# Fitting a nanobody to a strand edge and helix of a CBS domain

The site on this CBS domain-containing protein from Sulfolobaceae posed a mixed chemical problem. An exposed strand offered backbone groups for hydrogen bonding, isoleucines and a helical phenylalanine formed greasy patches beside it, and acidic side chains lay along the border. A nanobody had to cover the nonpolar surface without leaving polar groups buried and unpaired.

Target sequence: MKLKDVFNNTRPIRIARHTSLSEALERMDKQGVKFALIVDDSKGEEIIGIVTRSIILSSLGKGISQNEPVSKVMIKNVITINGEEDLIDTFMFMMKNNITHLLAINENGKIIGVVTLRDVLSAINKECERDID

Starting nanobody: QVQLQESGGGLVQAGGSLRLSCAKSGRTFSSIAMGWFRQAPGKEREFVAAINLIDGRTNYADSVKGRFTILRDKGMNTAYLQMNSLEPEDTAVYYCAASNSLRLGAKKFQFWGQGTQVTVSS

Modelled complex:
Amino acid sequence: MKLKDVFNNTRPIRIARHTSLSEALERMDKQGVKFALIVDDSKGEEIIGIVTRSIILSSLGKGISQNEPVSKVMIKNVITINGEEDLIDTFMFMMKNNITHLLAINENGKIIGVVTLRDVLSAINKECERDID
Amino acid sequence: QVQLQESGGGLVQAGGSLRLSCAKSGRTFSSIAMGWFRQAPGKEREFVAAINLIDGRTNYADSVKGRFTILRDKGMNTAYLQMNSLEPEDTAVYYCAASNSLRLGAKKFQFWGQGTQVTVSS
């Protein structure tokens, strides 16, 4: 089972770095997506980080104002991984290196999703259930 | 589109040193590995050195061991190639490359720079 097989999502949405946490969450909810790419408009839409719905909600729960820009809570320097990588190899890599988020790309370098350790574990558990049943 | 930009090339006398650097433009996300390749006129592109950006492990072609050192800038997704004791045979266009594959081998560097000329005169 390859990492790319975990994704059935639509293309990720792009959110400008200065967009508020509340607006970012609203746009993600309207689009039905769990993550967004944060871009720097001044550099031709360069991707500078990512947010997930969980990151935004956790930040609000810690008392960060909903008016703060998403760039305040975004994850920077996310490691990119080829979507053709094996799912179990990816899990072991994440555990060994204490990595909780990866950015998956296809062979053309296009982003196909954000991978969390929870997502990888969930996919492994589903595969194990198929083999038993 | 991810682009790699090499710098530090030029003309140097035999026995001299150069330091190449490779910066990733248009993207701030980290690759798993970076490497250097070179191509002399009329020859195939050949591997020079690679570094795993996560754990710092290095790999070198036999022809450059002991003379070249690959380094990383942990916080900036940048690789450097320190080239000492340069010989005329080191004359080539040097290319930076990046990989997002878990296994370090010669196989899948997906992103390539435009190259920088290194010329070693006698």

All structures and changes in binding described here came from prediction, and none was measured. Residues are numbered sequentially along each chain, with no antibody numbering scheme. Each trial was built on, and compared with, the best design up to that point, called the parent sequence.

In the starting model, the nanobody's CDR1 loop paired with the backbone of target Val78 and Thr80. CDR2 reached target Phe93, and CDR3 lay across target Ile81 and Asn82.

## Trial 1: p.Ser30Lys and p.Leu102Arg

With p.Ser30Lys and p.Leu102Arg together, computed binding went down sharply. Binder Ser30 had hydrogen-bonded through its backbone to target Val78 and Thr80, while binder Leu102 had rested against target Ile81, Glu85, Asp89 and Phe93. The variant could not be placed reliably on the target. Arginine's charge may have suited that partly greasy surface poorly despite the nearby acids, but the two edits were not separated.

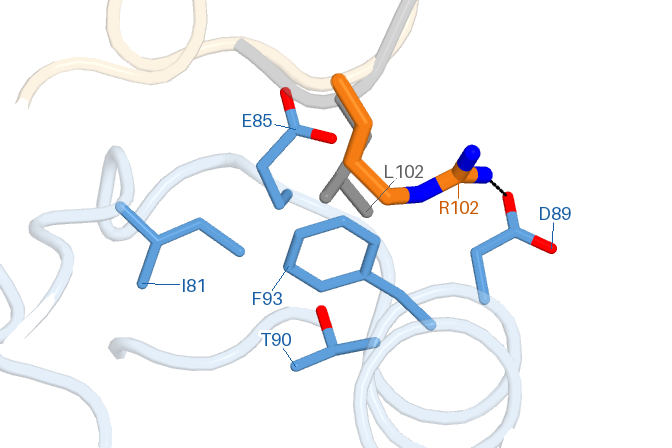
The p.Leu102Arg edit, with the old side chain in gray, the new one in orange, and target residues including Ile81, Asp89 and Phe93 in blue. Throughout, dashed lines are the polar contacts of just the one model drawn; the text counts only contacts that most of the models share.

## Trial 2: p.Phe29Leu and p.Gln110Arg

The pair p.Phe29Leu and p.Gln110Arg raised computed binding, and both entered the parent sequence. In CDR1, leucine kept the phenylalanine's contacts with target Ile47, Thr80 and Leu103 but gave up Ile50, Val78 and Ile111. In CDR3, Arg110 only brushed target Glu107. New hydrogen bonds also joined binder Asn100 to the target Thr80 backbone and binder Ser101 to target Glu85. A smaller anchor may have let the loops settle, or the added charge may have helped near the glutamate.

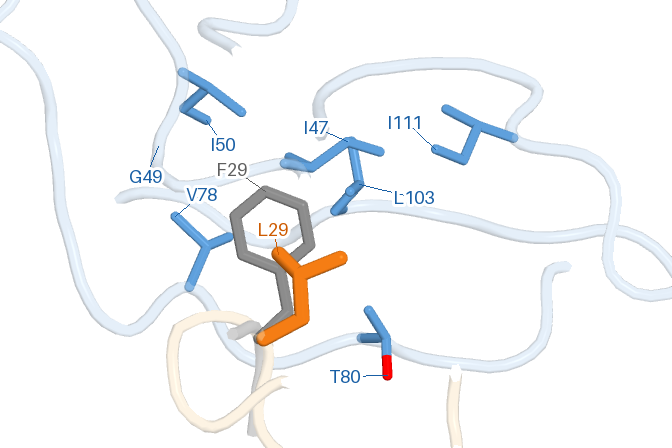
The p.Phe29Leu edit among target Ile47, Ile50, Val78, Thr80, Leu103 and Ile111.

## Trial 3: p.Ser101Arg and p.Leu102Tyr

Combining p.Ser101Arg with p.Leu102Tyr was expected to hurt binding badly. These CDR3 neighbours had supplied a serine hydrogen bond to target Glu85 and leucine packing against target Ile81 and Phe93. No dependable binding mode emerged afterwards. Two larger side chains plausibly crowded a closely fitted turn, though either alone might have been responsible.

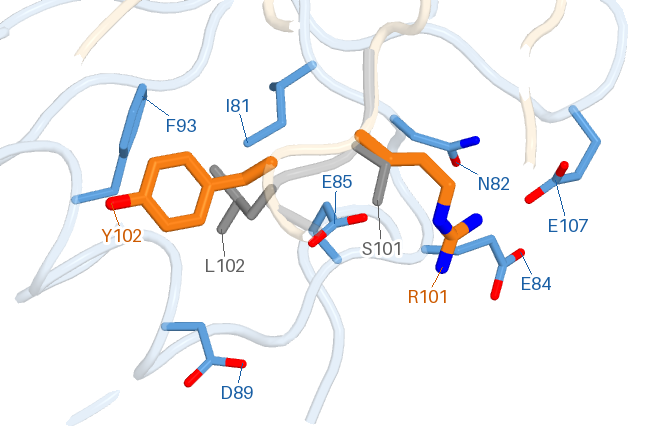
The p.Ser101Arg and p.Leu102Tyr variant laid onto the parent's pose, near target Ile81, Glu85, Asp89 and Phe93.

## Trial 4: p.Lys107Glu

The edit p.Lys107Glu left computed binding about where it was, and the parent sequence stayed. Neither lysine nor glutamate at this CDR3 position made lasting contact with the target, which probably explains why even a charge reversal mattered so little.

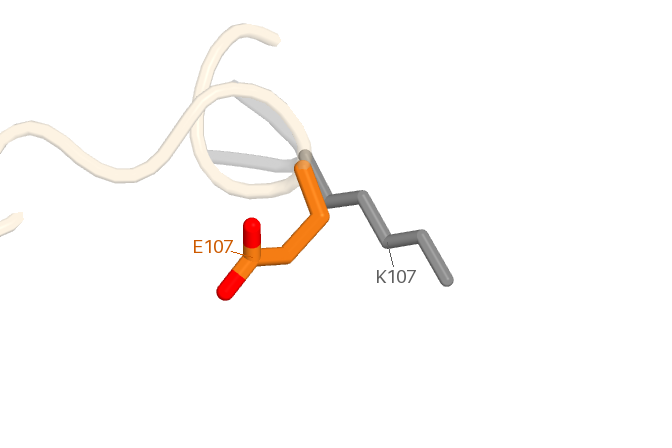
The p.Lys107Glu edit, with no target residue near enough to be drawn.

## Trial 5: p.Leu102Met

After p.Leu102Met, computed binding was essentially unchanged, and leucine was retained. Methionine covered the same target residues, Ile81, Glu85, Asp89 and Phe93, kept the backbone hydrogen bond to Glu85, and also reached Thr90. A flexible, uncharged hydrophobe of similar size seemed an adequate substitute, although its extra reach brought no evident gain.

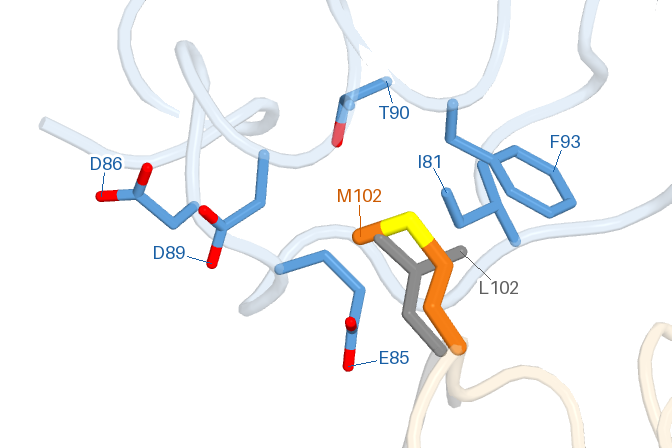
The p.Leu102Met edit beside target Ile81, Glu85, Asp89, Thr90 and Phe93.

## Trial 6: p.Asn100Thr and p.Arg110Gln

When p.Asn100Thr accompanied the reversion p.Arg110Gln, computed binding fell steeply. Binder Thr100 still lay against the target strand and paired with the backbone of Asn82, but it lacked the asparagine's hydrogen bonds to target Thr80. Binder Gln110 grazed target Asn82, whereas arginine had grazed Glu107. Threonine's short, branched side chain probably could not reach as the amide had, though the lost charge may have contributed too.

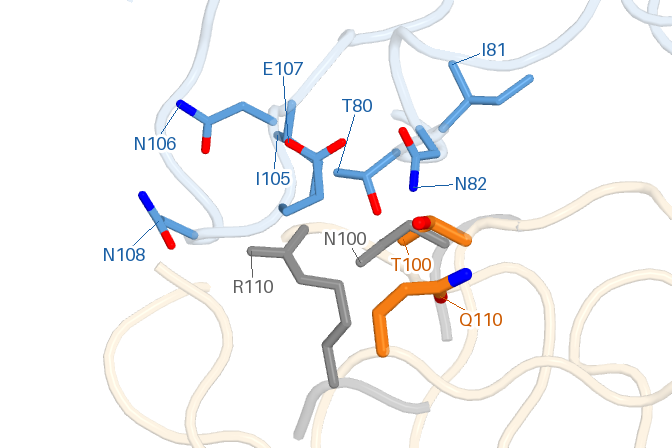
The p.Asn100Thr and p.Arg110Gln edits with target Thr80, Ile81, Asn82, Ile105 and Glu107.

## Trial 7: p.Ser31Pro

With p.Ser31Pro, computed binding went up, and proline joined the parent sequence. Both residues made only glancing contact with target Thr80. Nearby, binder Thr28 gained packing against target Ile47 and lost a backbone hydrogen bond to target Asn77, while binder Ser30 lost contact with target Ile79. These exchanges did not clearly explain the gain. Proline restricts its own backbone, so it may have steadied CDR1 in a shape suited to the strand.

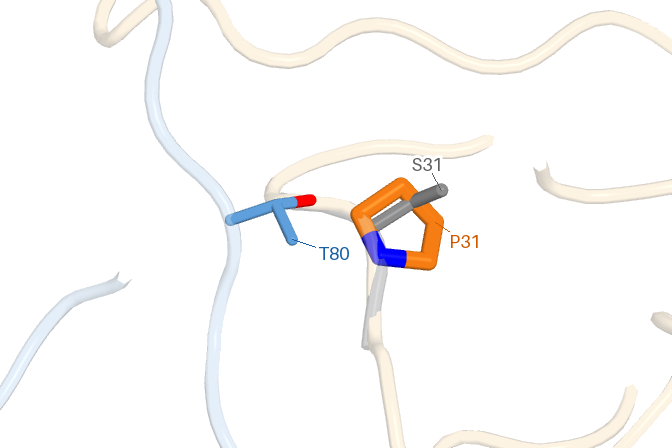
The p.Ser31Pro edit next to target Thr80.

## Trial 8: p.Arg103Lys

Making p.Arg103Lys was expected neither to help nor to hurt, and the edit was not kept. Binder Arg103 had formed a salt bridge with target Asp89, whereas lysine found no stable partner. The bridge apparently contributed little, as often happens when water competes for both charges.

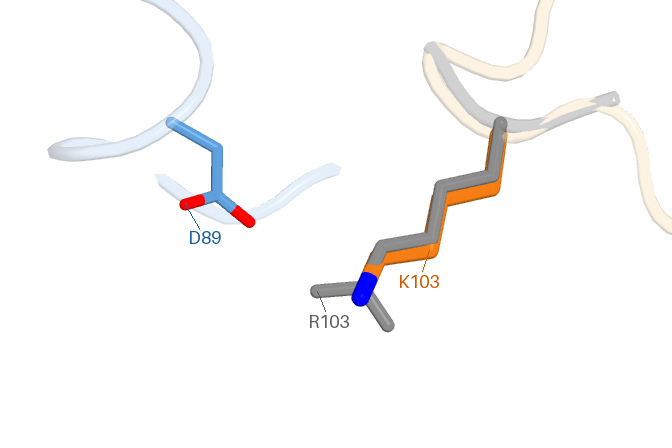
The p.Arg103Lys edit and target Asp89.

## Trial 9: p.Pro31Ser and p.Leu102Lys

Together, p.Pro31Ser and p.Leu102Lys drove computed binding far down. The nanobody adopted a different pose, with Lys102 away from the leucine's seat on target Ile81 and Phe93 and only skimming target Lys96 and Asn97. Binder Ser31 had no persistent contact. Undoing the proline probably cost something, but the result also echoed trial 1, suggesting that a positive charge was a poor replacement for leucine's nonpolar surface.

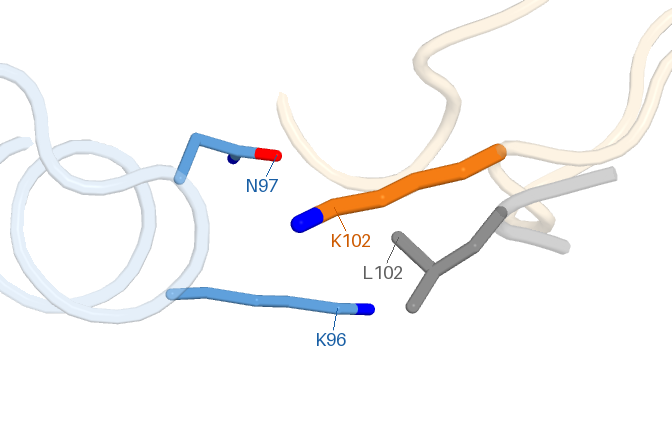
The p.Leu102Lys edit near target Lys96 and Asn97, with the old binder laid onto the new pose.

## Trial 10: p.Arg57Gly and p.Phe111Leu

The edits p.Arg57Gly and p.Phe111Leu made no appreciable difference to computed binding, and neither was carried forward. Glycine removed a CDR2 positive charge that had sat close to target Lys96. In CDR3, leucine lost the phenylalanine's packing against target Ile105 and Gly109. Salt bridges from binder Arg103 to target Asp89 and from binder Arg110 to target Glu107 also disappeared. Relief of repulsion may have offset those losses, or all these interactions may have been minor.

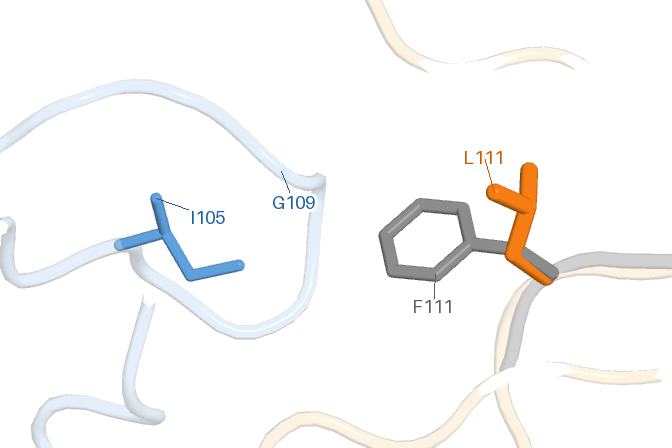
The p.Phe111Leu edit with target Ile105 and Gly109.

## Trial 11: p.Pro31Ile

The substitution p.Pro31Ile lowered computed binding. Isoleucine, like proline, scarcely met target Thr80, but its neighbours rearranged. Binder Thr28 lost its packing and hydrogen bond with target Ile48, along with its backbone pairing to target Val78. New contacts from binder Ser30 to target Asn77 and Ile79, and from binder Gln1 to target Glu46, evidently did not compensate. Proline had now outperformed both a polar and a hydrophobic residue, consistent with a role in loop shape.

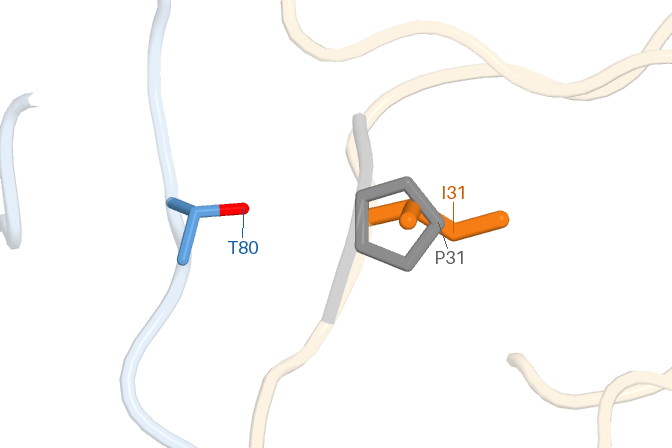
The p.Pro31Ile edit beside target Thr80.

## Trial 12: p.Ile54Val and p.Asn100Thr

Pairing p.Ile54Val with p.Asn100Thr was expected to hurt binding. In CDR2, valine still touched target Ile79, Phe93 and Asn97. Binder Thr100 again preserved backbone pairing with target Asn82 while losing the hydrogen bonds to target Thr80. Binder Leu29 also slipped off Thr80, although other CDR1 residues gained packing. The repeated loss pointed toward the asparagine amide, without ruling out a cost from the smaller valine.

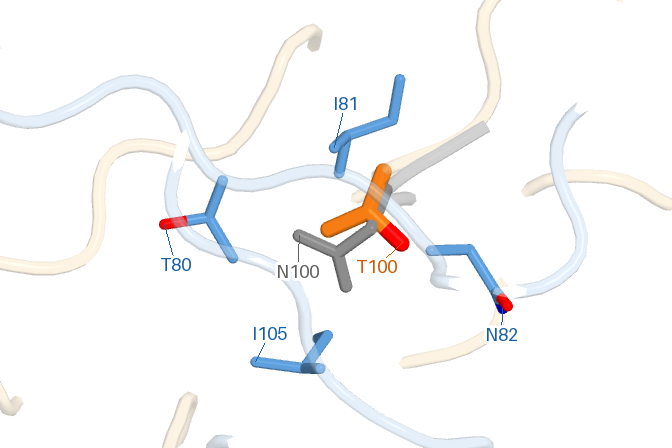
The p.Asn100Thr edit against target Thr80, Ile81, Asn82 and Ile105.

## Trial 13: p.Leu29Gly and p.Asn100Phe

On introducing p.Leu29Gly and p.Asn100Phe, computed binding went down. Binder Gly29 made a backbone hydrogen bond to target Thr80 but had no side chain to cover target Ile47 and Leu103, and binder Thr28 lost its hold on target Ile47 and Ile48. Binder Phe100 stayed on the strand without the amide's hydrogen bonds. Binder Arg27 gained a salt bridge to target Glu45 but also approached target Arg14. Both the missing hydrophobic anchor and the missing amide were plausible causes.

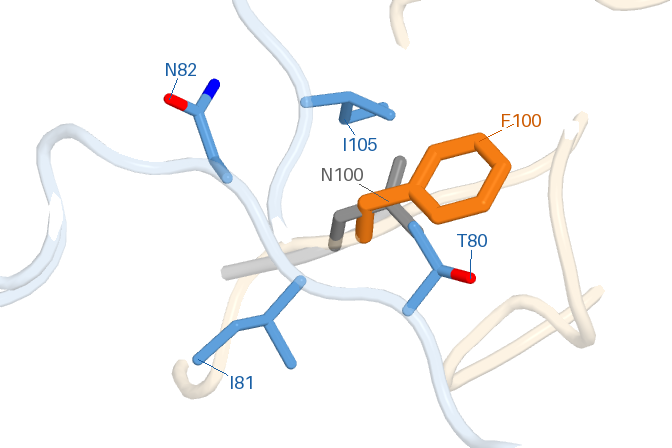
The p.Asn100Phe edit with target Thr80, Ile81, Asn82 and Ile105.

## Trial 14: p.Arg27Ser and p.Arg103Ser

With p.Arg27Ser and p.Arg103Ser, computed binding held roughly level, so the parent sequence stood. Binder position 27 exchanged faint contact with target Lys76 and Asn77 for equally faint contact with Glu46. Binder Ser103 lost the salt bridge to target Asp89. As in trial 8, that bridge seemed dispensable.

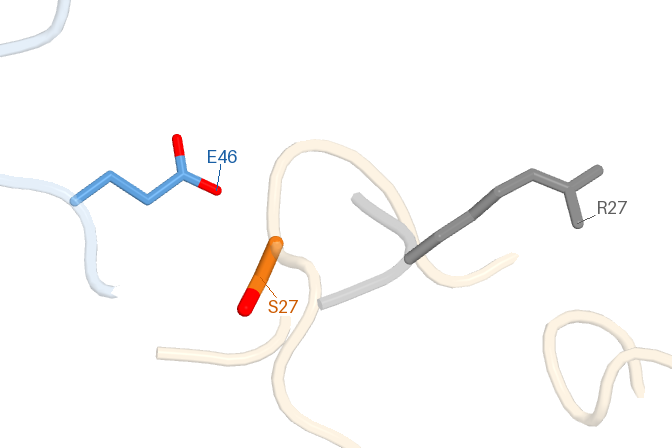
The p.Arg27Ser edit near target Glu46, with the old binder laid onto the new pose.

## Trial 15: p.Ile54Leu

The isomeric swap p.Ile54Leu sent computed binding down. Leucine kept contact with target Ile79 and Phe93 but no longer met Asn97, while binder Ile32 gained contact with target Phe93. Because size and hydrophobicity hardly changed, shape was the likely cause. Isoleucine and valine both branch at the beta carbon, and both had maintained the contact with target Asn97.

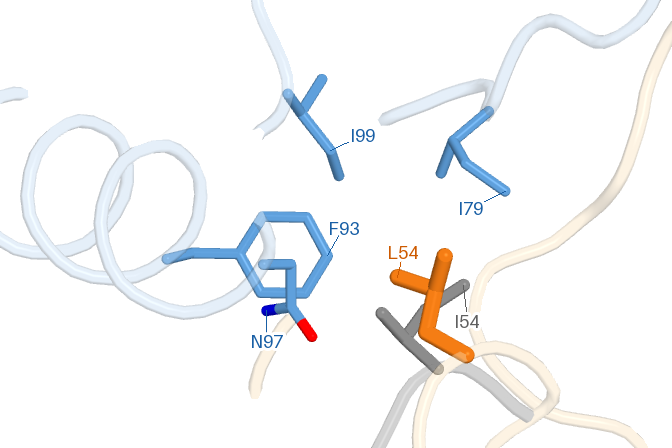
The p.Ile54Leu edit among target Ile79, Phe93, Asn97 and Ile99.

## Trial 16: p.Arg27Asp

Reversing a charge through p.Arg27Asp had little effect on computed binding, and arginine remained. The aspartate lay against target Ile47, away from the arginine's loose association with target Lys76 and Asn77. Binder Thr28 switched its backbone pairing from target Val78 to Ile47. This end of CDR1 appeared to accept alternative arrangements and either charge.

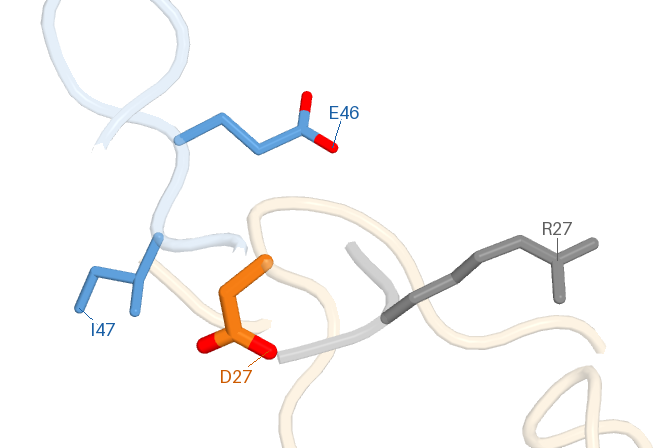
The p.Arg27Asp edit by target Glu46 and Ile47, with the old binder laid onto the new pose.

## Trial 17: p.Ser101Thr

The edit p.Ser101Thr was expected to hurt binding severely. Binder Ser101 had hydrogen-bonded to target Glu85, and the variant yielded no trustworthy placement from which to read new contacts. Threonine retains a hydroxyl, so its extra methyl group may have crowded the interface or altered the CDR3 backbone. A shortage of room would also fit the arginine variant of trial 3.

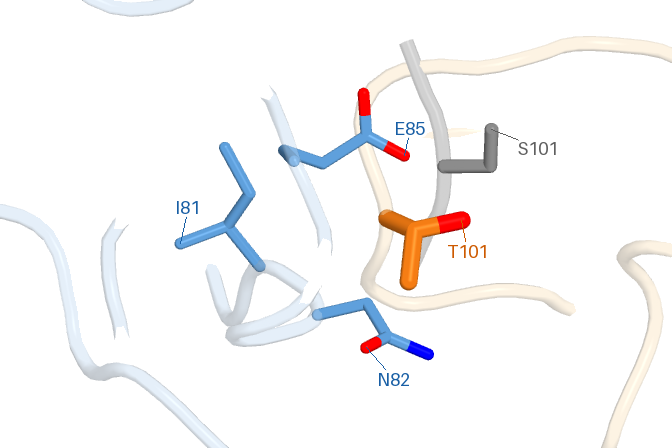
The p.Ser101Thr variant laid onto the parent's pose, beside target Ile81, Asn82 and Glu85.

## What this target wants from a binder

The best design was that of trial 7, carrying p.Phe29Leu, p.Ser31Pro and p.Gln110Arg. Its predicted binding was far better than that of the starting nanobody, and its interface was modelled with confidence.

Final nanobody: QVQLQESGGGLVQAGGSLRLSCAKSGRTLSPIAMGWFRQAPGKEREFVAAINLIDGRTNYADSVKGRFTILRDKGMNTAYLQMNSLEPEDTAVYYCAASNSLRLGAKKFRFWGQGTQVTVSS

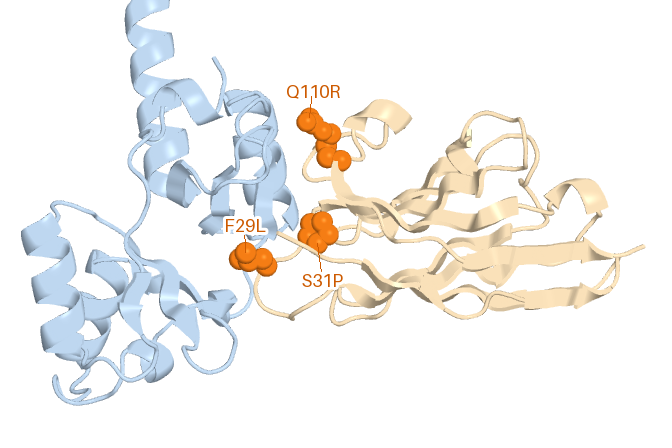
The whole final complex, with the target in pale blue, the binder in pale orange, and the side chains that differ from the start as orange spheres.

The predictions favored a binder that satisfied the target's strand edge and covered the hydrophobic surface on either side. Binder Thr28, Ser30 and Asn100 supplied backbone pairing along target Val78, Thr80 and Asn82. The Asn100 amide added hydrogen bonds to target Thr80, and every variant lacking it fared worse, though each also carried another edit. Binder position 31 did best with proline, and position 101 with a small serine facing target Glu85.

For the nonpolar contacts, the models favored isoleucine at binder position 54 against target Ile79, Phe93 and Asn97, and leucine or methionine at position 102 against target Ile81 and Phe93. Binder Leu29 covered target Ile47 and Leu103, although its benefit was never isolated from that of binder Arg110.

Charge at binder positions 27, 103 and 107 made little predicted difference. The predictions argued against enlarging binder Ser101, replacing Pro31 or moving the branch of Ile54 and, on the less direct evidence of paired edits, against losing the Asn100 amide or putting a positive charge at position 102.